# Designing a minibinder for an Ekhidna HPt domain-containing protein

The target was an HPt domain-containing protein from Ekhidna.

Target sequence: MIGIKDAYPFLTNLLGEDADQVLHIVKITIEGLERDLLELAEAISLKDRVFARNTLHRMRSSLGHMAMNDVLTVMPRSRDEDLWERIPTFIIALKEELARQKKIIIQVEKTLL

Starting binder sequence: SDEEAREILSLLEFFINRGDLDLVAFIAKRAVKRGLIKEAREILAKSGLSPRSIRKIRKELDKVAEEMRQ

Predicted structure:
């Protein structure tokens, strides 16, 4: 049985164990990260370092809120000389984590019905 | 803990920027329960939320703080 505390221990520690509210926050954050991925792909296409910096900065907050530490480990800094070479690894890691999160969300939703 | 305080206030700022008032109120009240009412009020005051929304949320925060004092 996977409940909200088992699925999102960091967020429930911060916000309490109101599963509907925590799951709502998770869904919003995941949707935002998906939109951020599209922006990051555009920044790569344009080689726009300022655009990438702003996008990565916003993503860092969302990743921290979700305690996605493995993804944070591979997150490039906007000042890295090899920024454009590092971003694809980060994108792959984040896409895999988001896919995991979508499955977890479904499992948690089943416990709420 | 100092990390937990930073993260809950970061969450508050995140949802203020979205304009999700129900979640803002929810997160702000959790911040008050963790002893962060001054910080939460300061973030709300500097936000782009309407004065009416800020007043409503602040009343909720004051009520939570009063309940904690018994």
């Amino acid at each position: 049985m996977i409940g909200i505390k088992d699925a999102y221990p960091f967020l429930t520690n911060l916000l309490g164990e109101d599963a509907d509210q925590v799951l709502h926050i998770v869904k919003i954050t995941i949707e935002g990260l998906e939109r951020d991925l599209l922006e990051l792909a555009e920044a790569i296409s344009l080689k726009d370092r300022v655009f990438a910096r702003n996008t990565l900065h916003r993503m860092r907050s969302s990743l921290g809120h979700m305690a996605m530490n493995d993804v944070l480990t591979v997150m490039p800094r906007s000042r890295d000389e090899d920024l454009w070479e590092r971003i694809p690894t980060f994108i792959i890691a984040l896409k895999e984590e988001l896919a995991r999160q979508k499955k977890i969300i479904i499992q948690v939703e089943k416990t709420l019905l | 803990s100092d990390e937990e305080a930073r993260e809950i206030l970061s969450l508050l700022e995140f949802f203020i920027n979205r304009g999700d008032l129900d979640l803002v109120a929810f997160i702000a009240k959790r911040a008050v329960k963790r002893g962060l009412i001054k910080e939460a009020r300061e973030i709300l005051a500097k936000s782009g939320l309407s004065p009416r929304s800020i007043r409503k949320i602040r009343k909720e925060l004051d009520k939570v703080a009063e309940e904690m004092r018994q």

All structures and outcomes here were computed, so any claim about binding is a prediction untested by experiment.

## Helix 1 along target F10, H65 and I28

The first design changed E to Y at position 7 and ranked far worse than the starting binder. On helix 1, E7 had packed against target F10. The tyrosine also reached target L11, L14 and H65 and hydrogen-bonded to the H65 backbone. Extra contacts need not mean a better fit, and a rigid ring may have been awkward here.

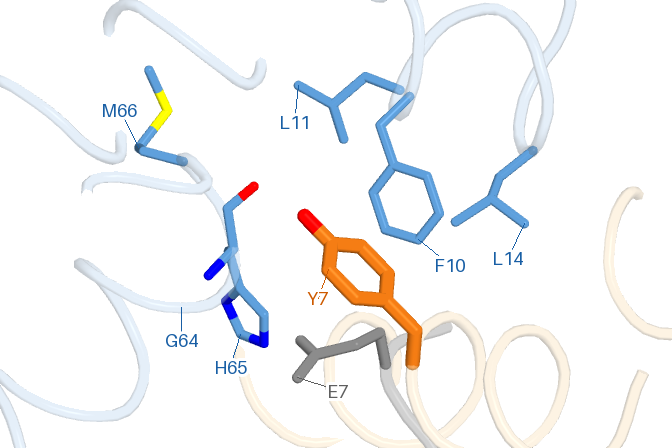
E to Y at position 7 near target F10, L11, L14 and H65, with the old side chain gray, the new one orange and target residues blue. In every panel, a dashed line is a polar contact in that particular model; the discussion ignores those that don't recur across predictions.

Changing L to I at position 11 and R to K at position 18 left the ranking about level. The isoleucine kept leucine's contact with target H65 but lost target L15, and the lysine only grazed target I28, where arginine had packed. New contacts from binder E7 and I8 to target L14 may have compensated.

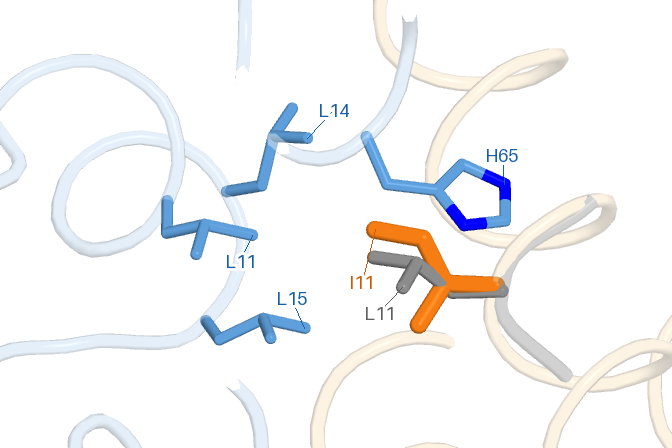
L to I at position 11, with target L15 and H65.

L to I at position 11, paired with F to L at position 15, was far inferior by the score. Binder F15 had covered target I25 and I28, whereas leucine merely brushed I28. Since the isoleucine had just been tolerated in another pairing, the lost ring was the likelier cause.

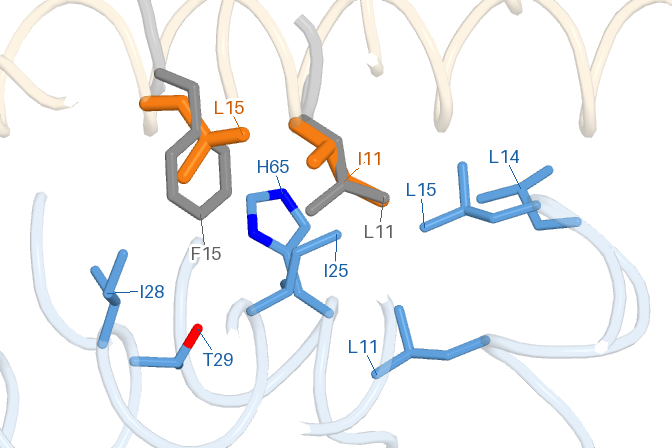
L to I at position 11 and F to L at position 15, with target L15, I25, I28 and H65.

On its own, R to M at position 18 was predicted to impair binding. Both side chains packed against target I28, so the contacts did not explain the decline.

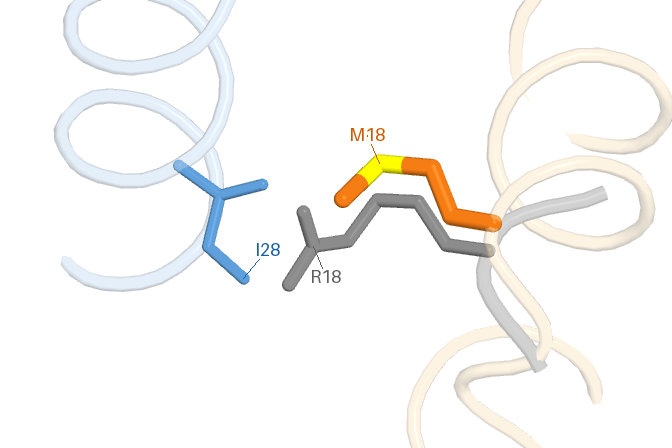
R to M at position 18, beside target I28.

## The middle of helix 1 and the rim at target N13

The next design combined F to E at position 14 with R to Q at position 34 and underperformed badly in silico. Like the ring before it, the glutamate lay against target H65, and it added a hydrogen bond to target S61. On helix 2, the glutamine lacked arginine's hydrogen bond to the target N13 backbone, while binder R18 left target I28. Replacing a nonpolar face with a charge may have been costly, although neither mutation was isolated.

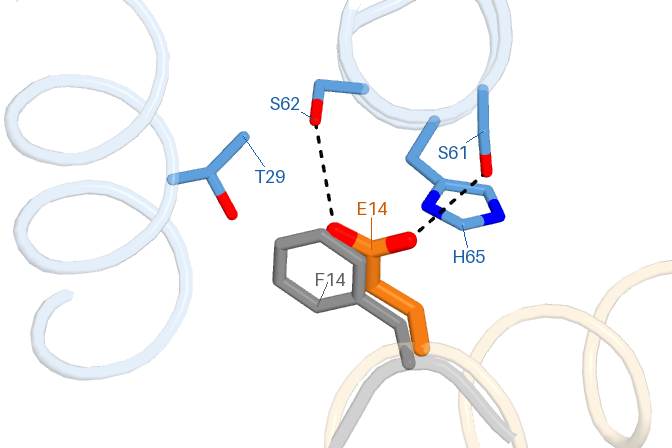
F to E at position 14, with target S61 and H65.

F to Y at position 14 with F to L at position 15 ranked far worse. The original rings had rested on target H65 and on target I25 and I28, respectively. The variant could not be placed reliably on the target, leaving no new contacts to interpret.

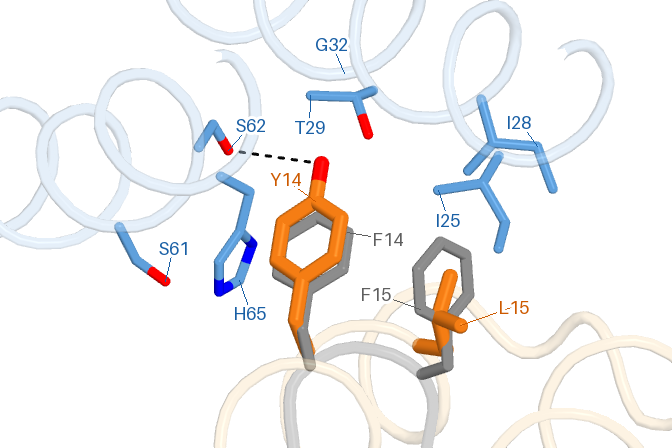
F to Y at position 14 and F to L at position 15, with target I25, I28 and H65.

A design with E to F at position 4 and R to K at position 34 was inferior by the score. Near the start of helix 1, phenylalanine preserved the packing on target L14 but could not replace glutamate's hydrogen bond to target N13. The lysine made no stable target contact. N13 thus lost its polar partners, a possible reason for the drop.

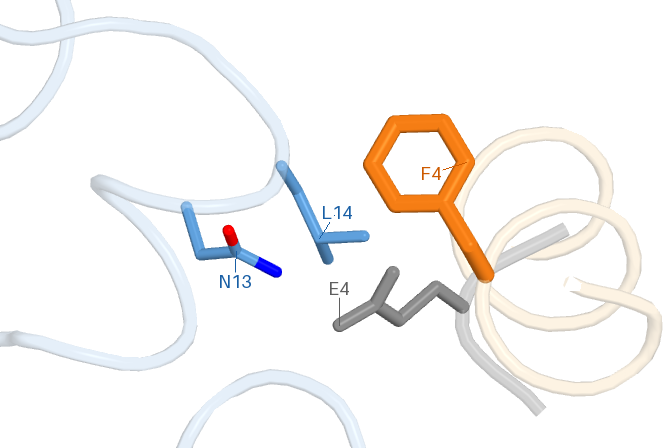
E to F at position 4, with target N13 and L14.

F to I at position 14 together with R to H at position 18 was predicted to impair binding. Histidine still packed on target I28, but isoleucine only skimmed target S61 and H65. A branched side chain probably covered H65 less well than a flat ring, though either mutation could have contributed.

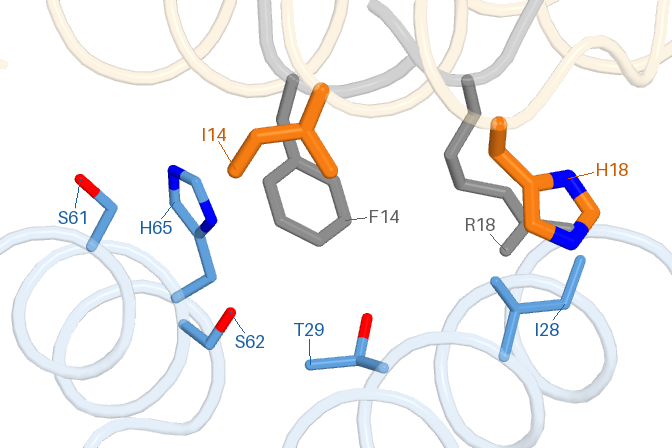
F to I at position 14 and R to H at position 18, with target I28, S61 and H65.

## Both helices around target L14 and L15

Mutating E to D at position 7 and R to I at position 30 gave a design that ranked worse. Aspartate kept target F10 and added target L14. On helix 2, R30 had both packed on target L15 and hydrogen-bonded to its backbone, and isoleucine could only pack. Binder I8 and F26 also left L15, suggesting a loosening of this patch.

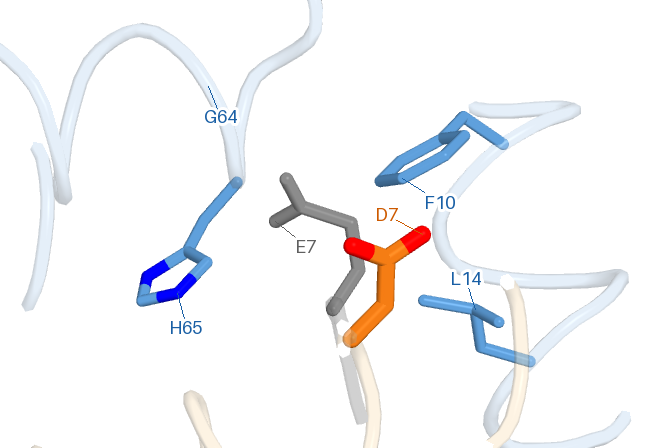
E to D at position 7, with target F10 and L14.

I to L at position 8 with F to M at position 15 underperformed in silico. Binder position 8, on helix 1, shifted from target L15 to L14, while methionine retained the ring's contacts with target I25 and I28. A flexible chain may have covered them less snugly, but the contacts alone did not settle the cause.

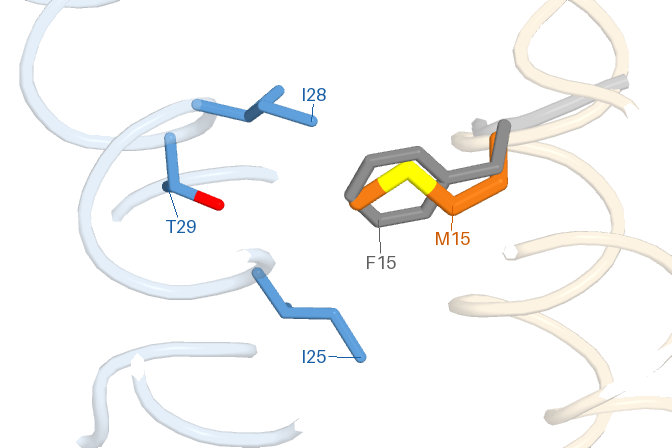
F to M at position 15, with target I25 and I28.

D to S at position 20 plus R to E at position 30 was inferior by the score. In the binder's loop, D20 had lightly touched target H24 and I28, and serine grazed only H24. Glutamate packed on target L15 but, unlike arginine, could not donate a hydrogen bond to its backbone. Binder R18 also left target I28 and approached target R58, a potentially repulsive pairing.

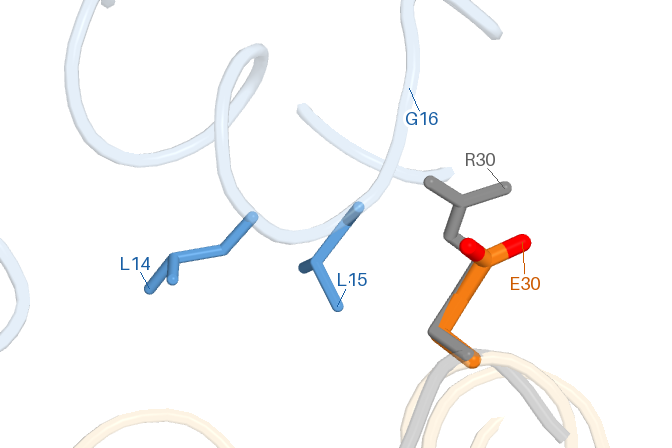
R to E at position 30, with target L14, L15 and G16.

L to H at position 11 and R to I at position 30 were together predicted to impair binding severely. Both original residues had packed on target L15, and the variant had no dependable modelled position on the target. A polar ring may have suited the greasy site at binder position 11 poorly, on top of the lost arginine.

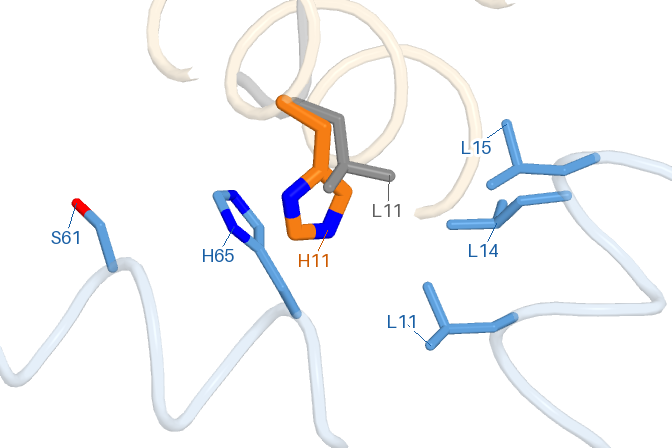
L to H at position 11, overlaid on the earlier design's pose, with target L15 and H65.

## Helix 1 and the loop, from target F10 to I28

The single mutation E to M at position 7 outperformed the starting binder in silico, and this design became the incumbent. Glutamate had packed only on target F10, whereas methionine also reached target L14, G64 and H65. Binder F26 gained target D18 as well. An uncharged, flexible chain could plausibly settle into this largely nonpolar site in a way tyrosine could not.

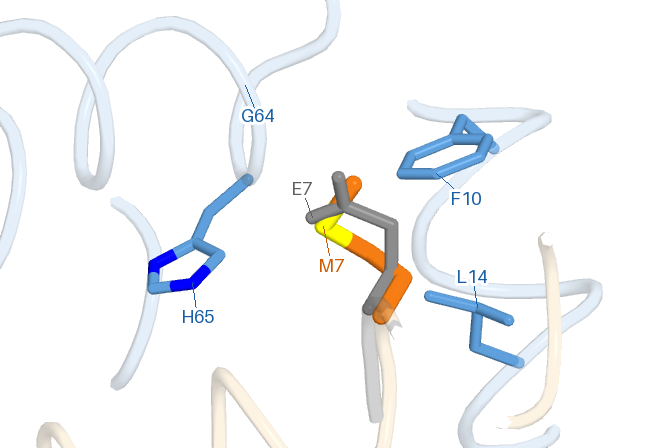
E to M at position 7, with target F10, L14, G64 and H65.

Adding L to I at position 11 and D to E at position 20 was predicted to improve binding, so both mutations joined M7 in the new incumbent. Isoleucine again kept target H65 and gave up target L15. The longer glutamate packed on target I28, which aspartate had only brushed. That reach may have helped, but the credit belonged to the pair.

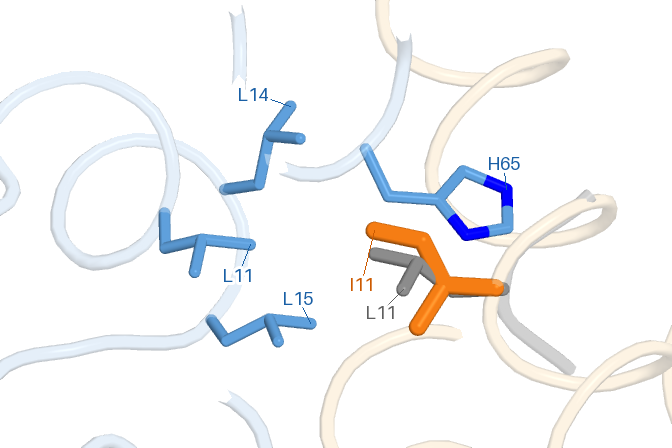
L to I at position 11, with target L14, L15 and H65.

## Helix 2 along target H24, I25 and L15

L to Y at position 23 ranked far worse than the incumbent. Tyrosine kept leucine's packing on target H24 and I25, added target I28 and hydrogen-bonded to H24, while binder F26 lost target D18. These contacts gave no clear explanation, although the larger ring may have crowded the site.

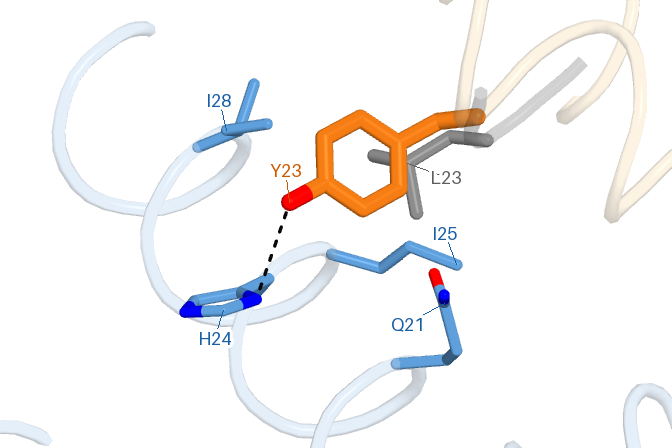
L to Y at position 23, with target H24, I25 and I28.

With R to L at position 30, the design was far inferior by the score. Leucine packed on target L15 without arginine's hydrogen bond to the backbone. Binder F26 also lost target L15 and D18, and binder E20 lost target I28. This isolated mutation suggested that R30 helped hold helix 2 in place, consistent with the earlier isoleucine and glutamate designs.

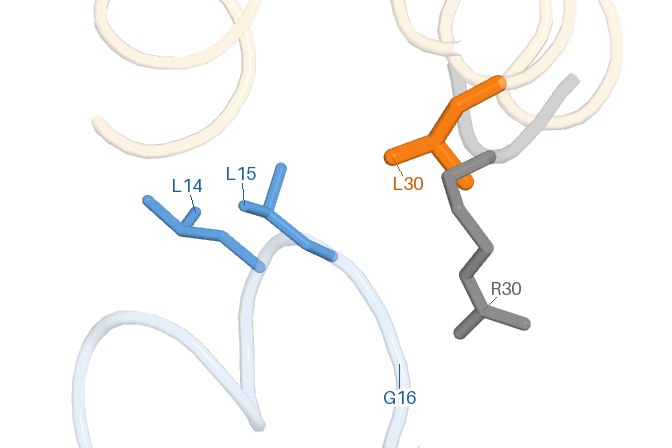
R to L at position 30, with target L14, L15 and G16.

## The target H65 face and the N13 edge

M to F at position 7 combined with I to Y at position 11 underperformed by a wide margin in silico. Relative to methionine, phenylalanine gained target L11 and lost target G64. Tyrosine extended beyond target H65 to L15 and I25 and hydrogen-bonded to target T29, but binder F14 left H65. The added bulk may have displaced neighbouring side chains.

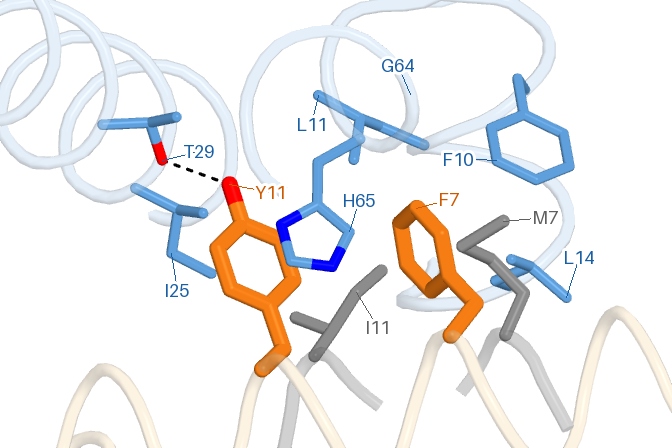
M to F at position 7 and I to Y at position 11, with target F10, L11, I25, T29, G64 and H65.

F to P at position 14 was predicted to impair binding. Proline scarcely reached target H65, where the ring had packed, and binder M7 lost target G64 and H65. Lost coverage was a likely cause, and proline, lacking a backbone NH, may also have distorted helix 1.

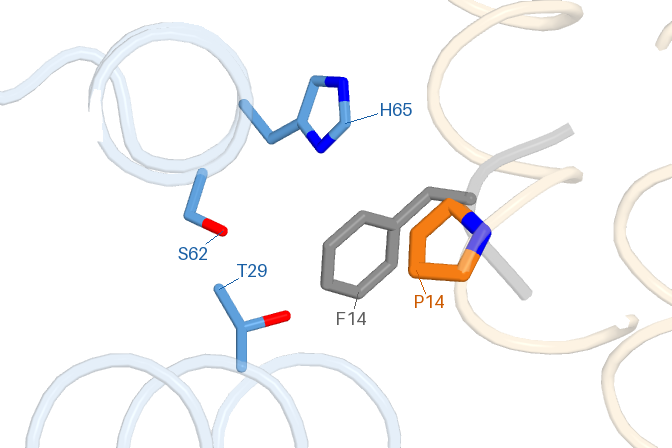
F to P at position 14, with target T29, S62 and H65.

R to E at position 34 ranked about the same, and the incumbent was kept. Arginine's hydrogen bond to the target N13 backbone disappeared, and glutamate found no lasting partner. Binder R30 moved its hydrogen bond from the backbone of target L15 to that of L14. Tolerance of a charge reversal suggested that R34 contributed little.

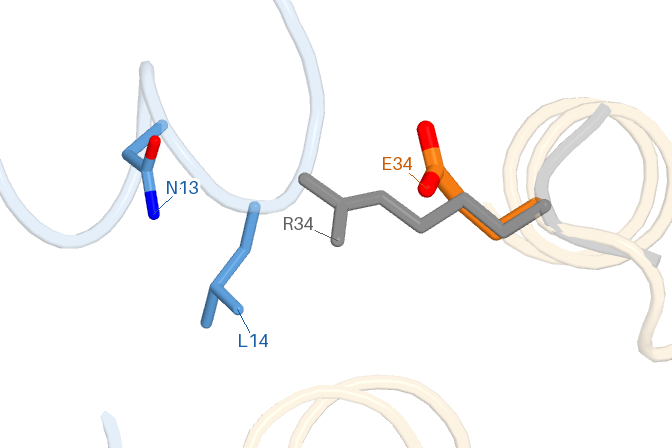
R to E at position 34, with target N13 and L14.

## What the target asks of a binder

The best design carried E to M at position 7, L to I at position 11 and D to E at position 20. It ranked far better than the start, with a confidently predicted interface.

Final binder sequence: SDEEARMILSILEFFINRGELDLVAFIAKRAVKRGLIKEAREILAKSGLSPRSIRKIRKELDKVAEEMRQ

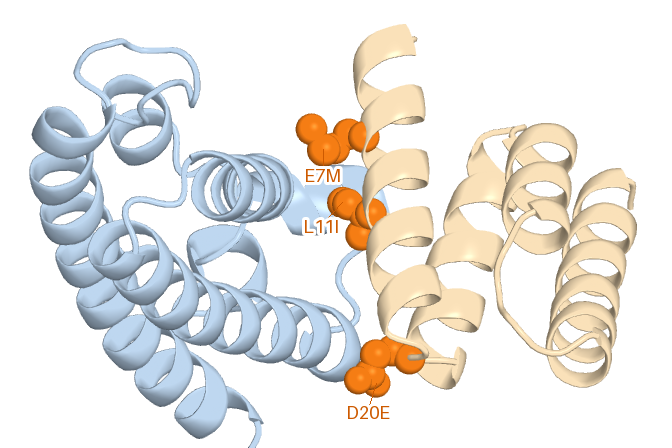
The final complex, with the target pale blue, the binder pale orange and side chains that differ from the start as orange spheres.

On helix 1, the predictions favored flexible, nonpolar methionine at position 7 against target F10, L14, G64 and H65, and an aliphatic residue at position 11. They favored keeping binder F14 on target H65 and binder F15 on target I25 and I28, though position 15 was never mutated alone. Arginine at position 18 was preferable to methionine, and glutamate at loop position 20 was supported only alongside binder I11.

On helix 2, they favored leucine at position 23 against target H24 and I25, and arginine at position 30, which could both pack on target L15 and donate a backbone hydrogen bond. Position 34 appeared permissive.

The predictions argued against rings at binder positions 7, 11 and 23, proline at position 14, and replacing R30 with a side chain that cannot donate a hydrogen bond.